# Reshaping a minibinder against a putative restriction endonuclease

A tyrosine with a large aromatic ring marks the binding site considered here, on a putative restriction endonuclease from Bacteroidota. It sits in a helix, while the rest of the site runs mostly across strands and loops. All structures and outcomes below are computed, and none has been tested by experiment.

The target sequence, possibly a single domain of the protein, is: MAIQAIEITEIETPLEEAMSLNHSRLIYRLSILLSQYDERFDIMPELELELRAGRSKPDLSIFQNLSFNWKEDIIRYTEPPITAIEILSPTQAYDALTGKIWKIYFPSNVHSAWIVMPSIQTIQLFLPNQPVQNFTECVFIDPITDITIDLRALFK

The starting binder, 64 residues long, is: NPPPRTPRERRQARFLRAMAEGSTEQARVFLNIFQDSFGVVDLEDMRAEFGDNEDFQEVYRKLQ

Co-folded model of the target and the binder:
């Protein structure tokens, strides 16, 4: 029944939102670096969400204690992640990504959000009621999870 | 032969290129990060160091 997965994609994803080379690469690189945390967290690329404040699809999201039933799938997960991760691609406005964070993720009890900016090799960390923190060519840390990423290893 | 660049100069060039190529909104965001990362106050302070850089010239024009 591969047709059903294709039909869902065709309904929900406009062609102008196609994933770029660098965007696709970074989903892979982040997944590899985050995999060291698999015993504590569930790392979820491209999961469609239906949260209290709206629908969204983070490029990656970080959960804890997910359960997977391989016989019964879930379309649009309804629990908020701990962390939502967005990658700024050439076709997206920065305000569109910050809008997701301030209008959907934080009102829905997501605890932290990242904007990855490939062109300047930087991650911005967003926490509720705090100034944005910028990490460039250093070790990134999210204090909500204690996850660290060496940014020099990420952009490869 | 290519001209030598230090790691710091390469990072600065990366930012300037990204600002020049991006939207005005993105350029403003990237400029704020640049100023914090490299310890500069504003575009006028940057002109002393980067005034001959073509990407900086575009950023300066864009953000007027």
């Amino acid at each position: 029944m591969a047709i059903q997965a294709i039909e869902i994609t065709e309904i929900e994803t406009p062609l102008e939102e196609a994933m770029s080379l660098n965007h696709s690469r970074l989903i892979y690189r982040l997944s590899i670096l985050l995999s060291q945390y698999d015993e504590r967290f569930d790392i979820m690329p491209e999961l469609e969400l239906e949260l209290r404040a709206g629908r969204s699809k983070p490029d990656l999201s970080i959960f804890q204690n997910l359960s997977f039933n391989w016989k019964e799938d879930i379309i649009r997960y309804t629990e908020p992640p701990i962390t939502a991760i967005e990658i700024l691609s050439p076709t997206q406005a920065y305000d569109a990504l910050t809008g997701k964070i301030w209008k959907i993720y934080f009102p829905s009890n997501v605890h932290s959000a990242w904007i990855v900016m490939p062109s300047i090799q930087t991650i911005q960390l967003f926490l509720p009621n705090q100034p944005v923190q910028n990490f460039t060519e250093c070790v990134f840390i999210d204090p909500i999870t204690d996850i660290t990423i060496d940014l020099r290893a990420l952009f490869k | 032969n290519p001209p030598p660049r230090t790691p710091r100069e390469r990072r600065q060039a990366r930012f300037l290129r990204a600002m020049a190529e991006g939207s005005t909104e993105q350029a403003r965001v990237f400029l704020n990060i640049f100023q914090d990362s490299f310890g500069v106050v504003d575009l006028e302070d940057m002109r002393a160091e980067f005034g001959d850089n073509e990407d900086f010239q575009e950023v300066y024009r864009k953000l007027q």

In the starting model, binder helix 1 sets R11, R14, F15 and A18 against target S119, I120, Q121 and E137. Binder helix 2 places E25 and V29 beside target Y94, and F30 and I33 over a patch formed by target L88, M117, I120 and N134. Every substitution is in the binder, and each mutant is built from and compared with the running best, initially the starting design.

## 1. G22A

G22A greatly improves predicted affinity for the target. This loop position makes no steady target contact as either glycine or alanine, but nearby binder Q26 now rests against target L88 and P90 and hydrogen-bonds to the P90 backbone. Alanine restricts the backbone more than glycine does, so it may settle the loop and help position helix 2. This mutant becomes the running best.

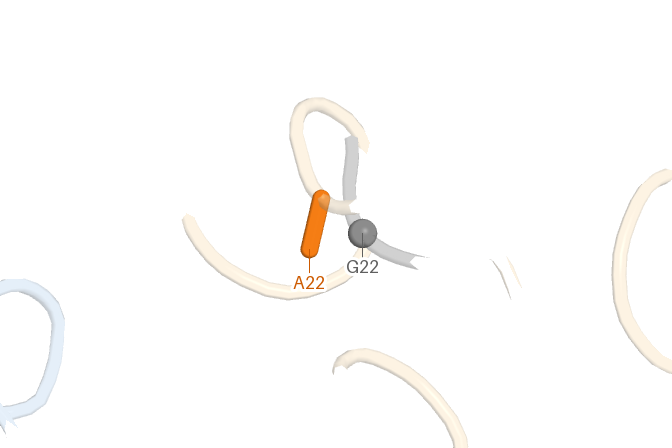
G22A, with no target residue near enough to draw; in the close-ups, the old side chain is gray, the new one orange and target residues blue. These views use one predicted model apiece and draw its polar contacts as dashes; the text follows the consensus of the predictions, so the two can differ.

## 2. V29I and F30W

The predicted affinity of the V29I/F30W mutant sinks far below the running best. In helix 2, V29 lies against target Y94, and F30 against target L88, M117 and I120. The mutant cannot be placed reliably on the target. Both replacements remain hydrophobic but are larger, so crowding is plausible, though neither can be singled out.

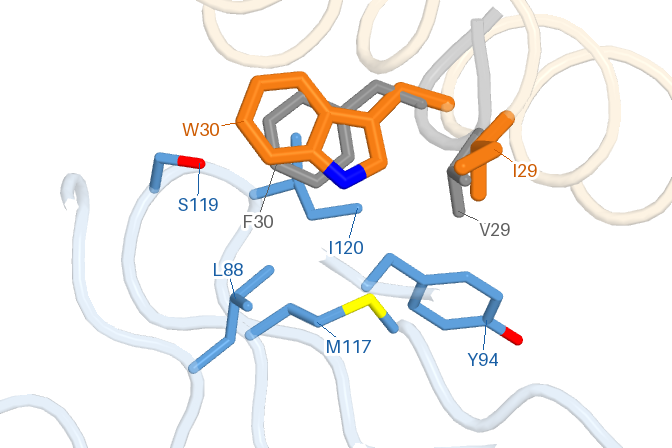
V29I and F30W with target L88, Y94, M117 and I120.

## 3. F30I and I33Y

Applied to the running best, F30I and I33Y are predicted to disfavor binding strongly, and the binding mode becomes uncertain. The original residues share target M117, with I33 also reaching target N134. Moving the aromatic ring one helical turn along keeps a similar composition but may spoil the fit of shapes.

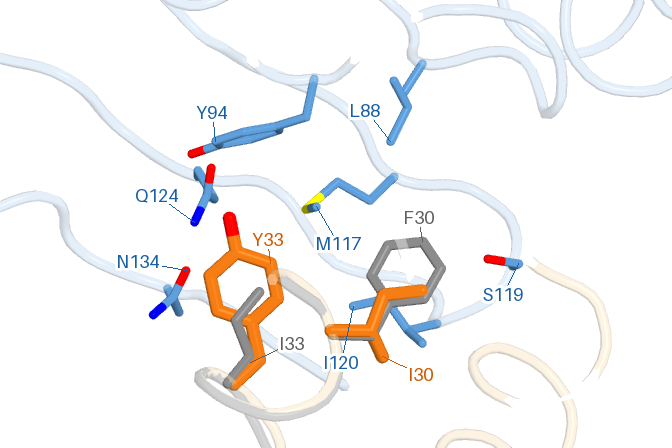
F30I and I33Y, laid onto the earlier design's pose, with target L88, M117, I120 and N134.

## 4. R14K and A18N

The R14K/A18N mutant is expected to bind much less strongly than the running best, with no dependable placement. In the running best, R14 of helix 1 touches target I120 and Q121 and forms a salt bridge with target E137, while A18 meets target S119. Lysine keeps the charge with a smaller end group, and asparagine may be too large for the alanine's space, but their effects are not separated.

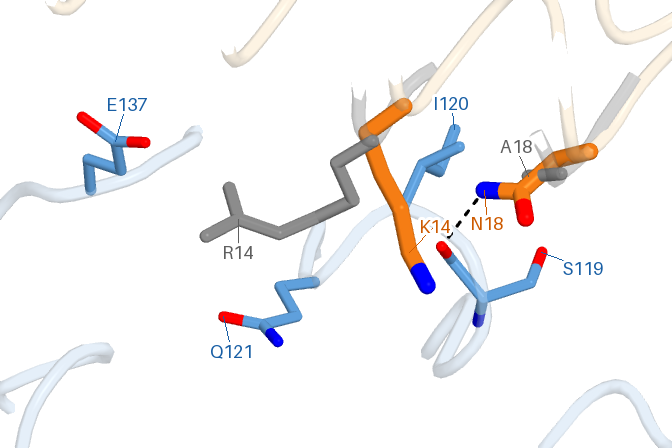
R14K and A18N with target S119, I120, Q121 and E137.

## 5. E25P and F30L

E25P and F30L make the binder's modelled binding far worse and leave its position unresolved. E25 normally lies along target A93 and Y94 and hydrogen-bonds to the backbone of target Y94 and D95. Proline cannot reproduce those bonds, and leucine may cover the hydrophobic patch less fully than phenylalanine.

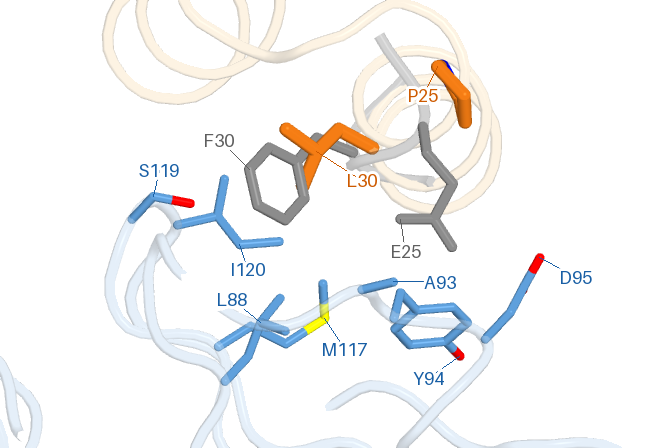
E25P and F30L with target L88, A93, Y94, D95, M117 and I120.

## 6. N32F

N32F weakens predicted affinity. Neither asparagine nor phenylalanine makes steady contact with the target from this position in helix 2, so the contacts do not explain the loss.

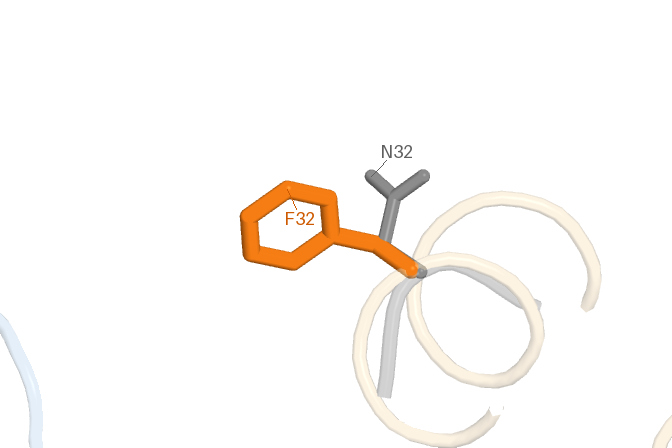
N32F, with no target residue near enough to draw.

## 7. A18S and F30W

The computed affinity of the A18S/F30W mutant falls far below the running best, and no reliable complex emerges. Serine adds a hydroxyl where A18 meets target S119, and tryptophan enlarges the ring beside target L88, M117 and I120. Recurrence makes F30W a suspect, although it has not been tried alone.

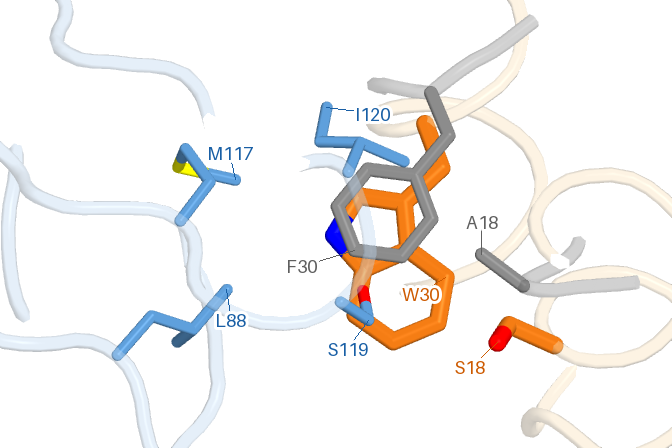
A18S and F30W with target L88, M117, S119 and I120.

## 8. F15Y and F30W

Together, F15Y and F30W strongly disfavor binding in the model, which again finds no trustworthy arrangement. Binder F15 and F30 converge on target I120 from different helices. Adding bulk and a polar group to each ring may disturb that nonpolar junction, but the mutant says little about F15Y alone.

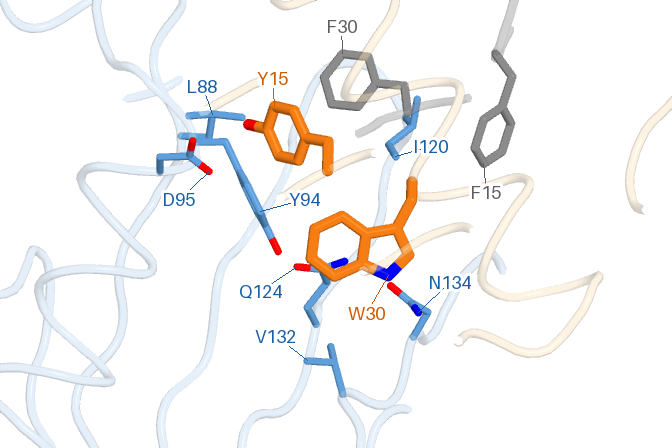
F15Y and F30W with target L88, Y94, I120 and N134.

## 9. R11E and R14K

The R11E/R14K mutant is predicted to bind less strongly than the running best. Both arginines form salt bridges with target E137, and neither replacement does. K14 still touches target I120 and Q121, while E11 brings a negative charge close to E137. Lost attraction and added repulsion are a likely explanation.

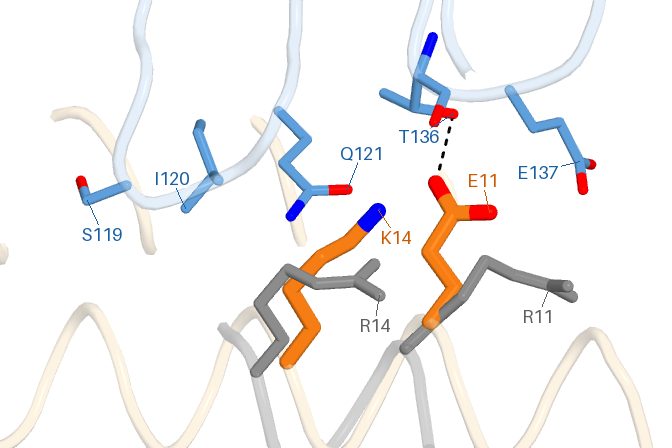
R11E and R14K with target I120, Q121, T136 and E137.

## 10. I33H

I33H makes the binder much worse in predicted binding, with no well-defined position on the target. Isoleucine offers a branched, nonpolar surface to target M117 and N134, which a flat, polar histidine probably cannot match. As a single substitution, it shows that position 33 is sensitive in its own right.

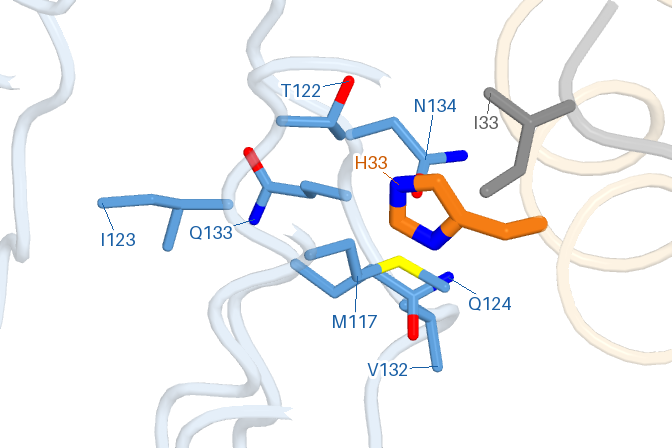
I33H, laid onto the earlier design's pose, with target M117, Q124 and N134.

## 11. E25Y and F30K

E25Y and F30K sharply weaken predicted affinity, and the complex is no longer modelled with confidence. Tyrosine removes the carboxylate that E25 presents to the backbone of target Y94 and D95. Lysine brings a charge to target L88, M117 and I120, which cannot neutralize it. Either change could contribute.

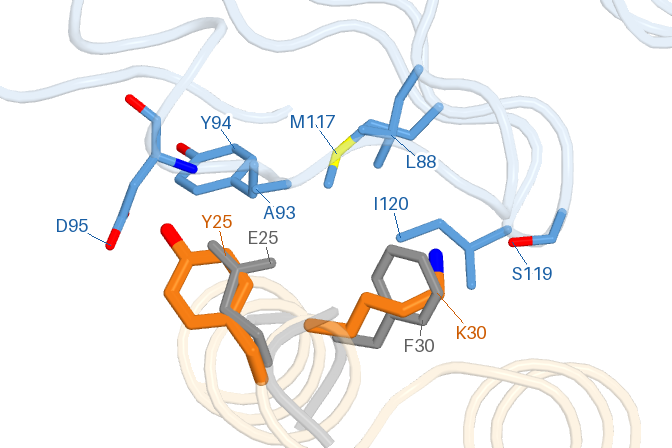
E25Y and F30K, laid onto the earlier design's pose, with target L88, Y94, D95, M117 and I120.

## 12. R11N

The predicted affinity of the R11N mutant stays about level with the running best. Asparagine gives up the salt bridge with target E137 but hydrogen-bonds to the backbone of target T136. Binder F15 also reaches T136, and binder R14 and D36 gain hydrogen bonds to target Q121 and N134, respectively. Meanwhile, binder E25 loses its hold on target A93 and Y94.

Gains and losses appear to cancel, so the salt bridge at position 11 seems replaceable. R11N is not carried forward.

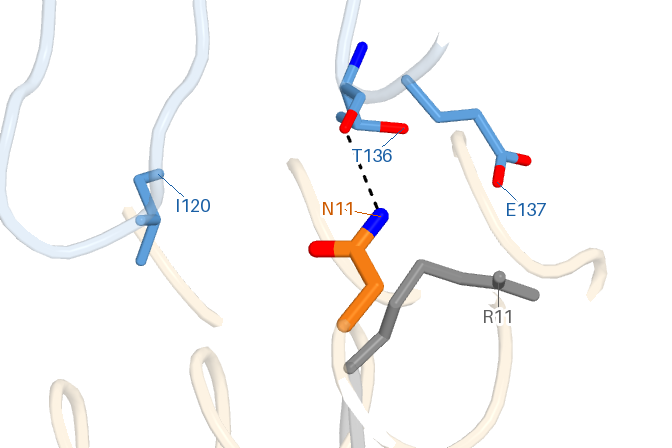
R11N with target I120, T136 and E137.

## 13. E25F and F30Y

Applied to the running best, E25F and F30Y are expected to disfavor binding. F25 lies against target Y94 and D95 and removes the like-charge encounter with D95, but forfeits the backbone hydrogen bonds. Y30 keeps target M117 and I120 and hydrogen-bonds to target S119, yet loses target L88. Binder Q26 also loses L88, along with its bonds to the backbone of target S89 and P90. The new interactions apparently do not repay these losses.

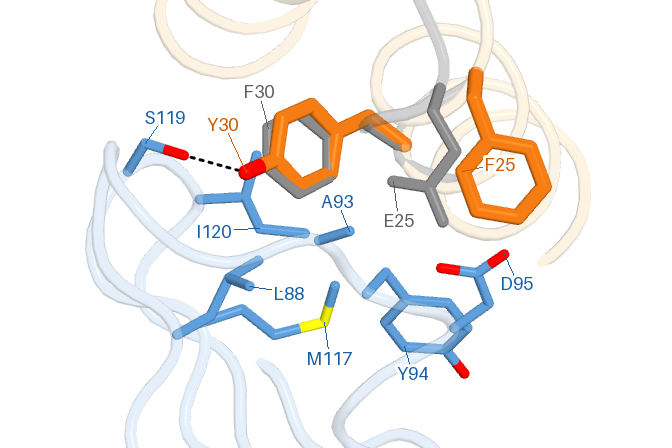
E25F and F30Y with target L88, Y94, D95, M117, S119 and I120.

## 14. R11Y and V29M

The R11Y/V29M mutant is modelled as binding far less strongly than the running best. Y11 trades the salt bridge for a hydrogen bond to the backbone of target I120 and lies against target T136 and E137. M29 keeps target Y94 and adds target M117. Binder R14 gains a hydrogen bond to target Q121 but leaves I120, and binder E25 loses target A93 and its bond to the Y94 backbone.

R11N tolerates similar losses, so the contacts do not readily explain the size of the drop. The larger groups may shift how the helices sit.

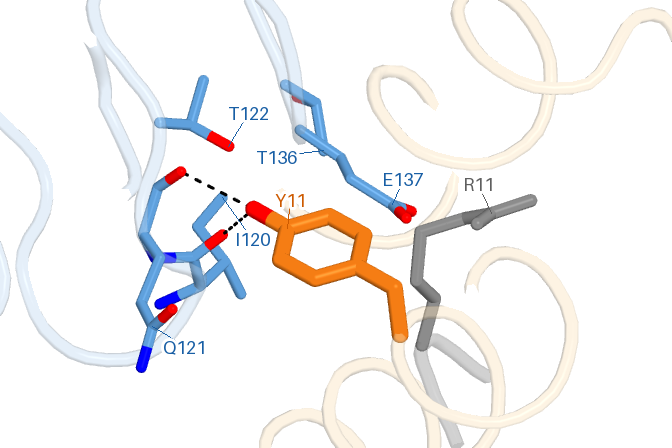
R11Y with target I120, Q121, T136 and E137.

## 15. R11L and I33K

R11L and I33K make predicted binding much worse, and the mutant has no reliable orientation. Leucine cannot pair with target E137, and lysine puts a charge where I33 meets target M117 and N134. The earlier single substitutions cast more suspicion on position 33, without proving the case.

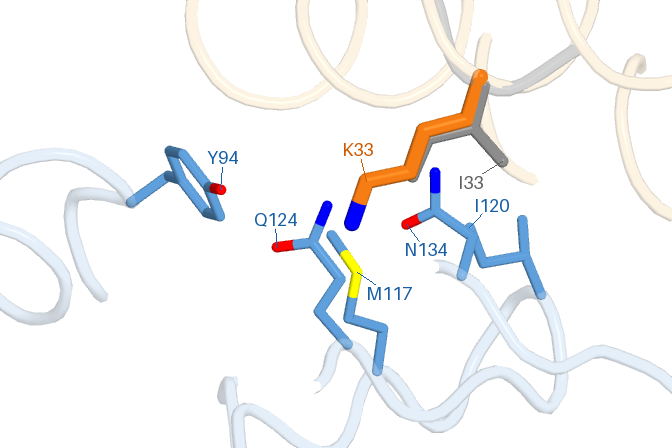
I33K, laid onto the earlier design's pose, with target M117, I120 and N134.

## 16. F30R

F30R greatly weakens predicted affinity and leaves the binding mode undetermined. Burying arginine's charged end against target L88, M117 and I120 would be costly. Since uncharged replacements also appear only in poorer mutants, the patch probably selects for phenylalanine's shape as well as its nonpolar character.

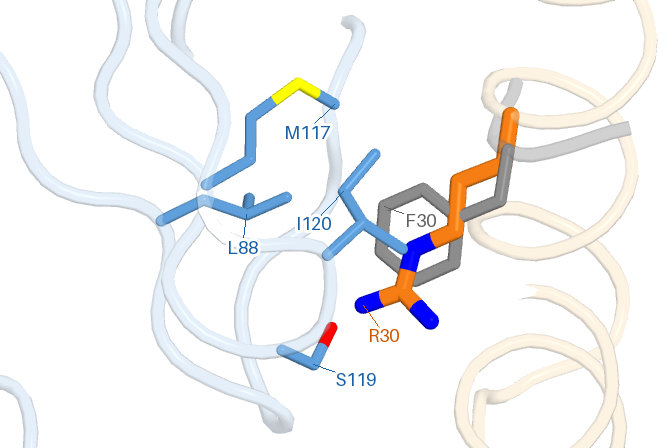
F30R, laid onto the earlier design's pose, with target L88, M117 and I120.

## 17. Q35L and A48R

The predicted affinity of the Q35L/A48R mutant rises above the running best. Position 35 in helix 2 and position 48 in helix 3 make no steady target contact before or after, so the contacts offer no explanation. An effect on the binder's own fold is possible. Both substitutions join G22A in the running best.

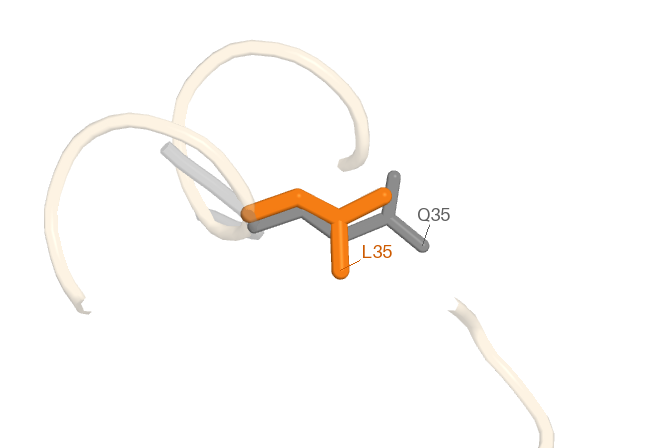
Q35L, with no target residue near enough to draw.

## 18. R11K and Q64R

Applied to the running best, R11K and Q64R are predicted to favor binding. K11 keeps the salt bridge with target E137 and also touches and hydrogen-bonds to target T136. Position 64, at the binder's C terminus, has no steady target contact in either form. The lysine offers the more visible explanation, but its contribution is not isolated. Both substitutions are kept.

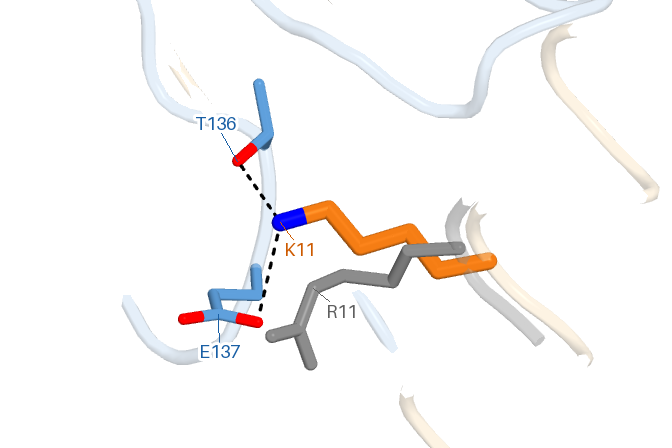
R11K with target T136 and E137.

## The resulting design

The best design overall carries R11K, G22A, Q35L, A48R and Q64R. Its interface is modelled with confidence, and its predicted binding is far better than that of the starting design.

Its sequence is: NPPPRTPRERKQARFLRAMAEASTEQARVFLNIFLDSFGVVDLEDMRREFGDNEDFQEVYRKLR

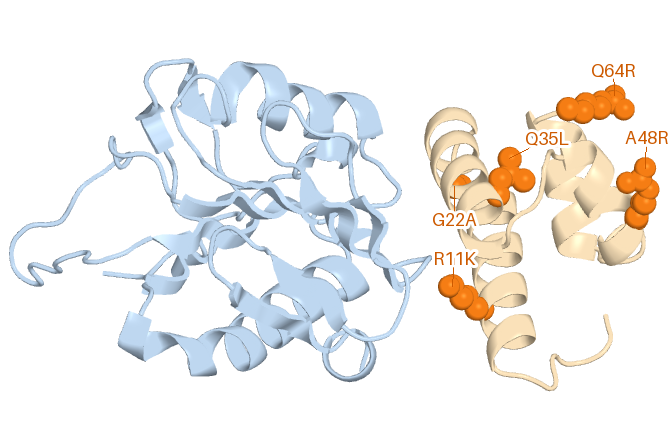
The final complex, with the target in pale blue, the binder in pale orange and side chains that differ from the start as orange spheres.

## What the target wants from a binder

The predictions favor a closely fitted nonpolar center: phenylalanine at binder position 30 over target L88, M117 and I120, and isoleucine at 33 against target M117 and N134. Around it, the favored design keeps binder F15 against target I120, a small A18 against target S119, V29 against target Y94 and R14 along target I120 and Q121. These surrounding positions are changed only in pairs, so their individual requirements are less certain.

At the edges, the models favor polar side chains that can reach the target backbone, namely binder E25 at target Y94 and D95, and binder Q26 at target S89 and Q92. Position 11 suits lysine, arginine or asparagine beside target T136 and E137. Away from direct contact, alanine is strongly favored over glycine at 22, and L35 with R48 helps as a pair.

The predictions argue against charged or polar replacements at binder positions 30 and 33, reshaping the nonpolar center, giving up the backbone hydrogen bonds of E25, placing phenylalanine at 32, and bringing a negative charge from position 11 toward target E137.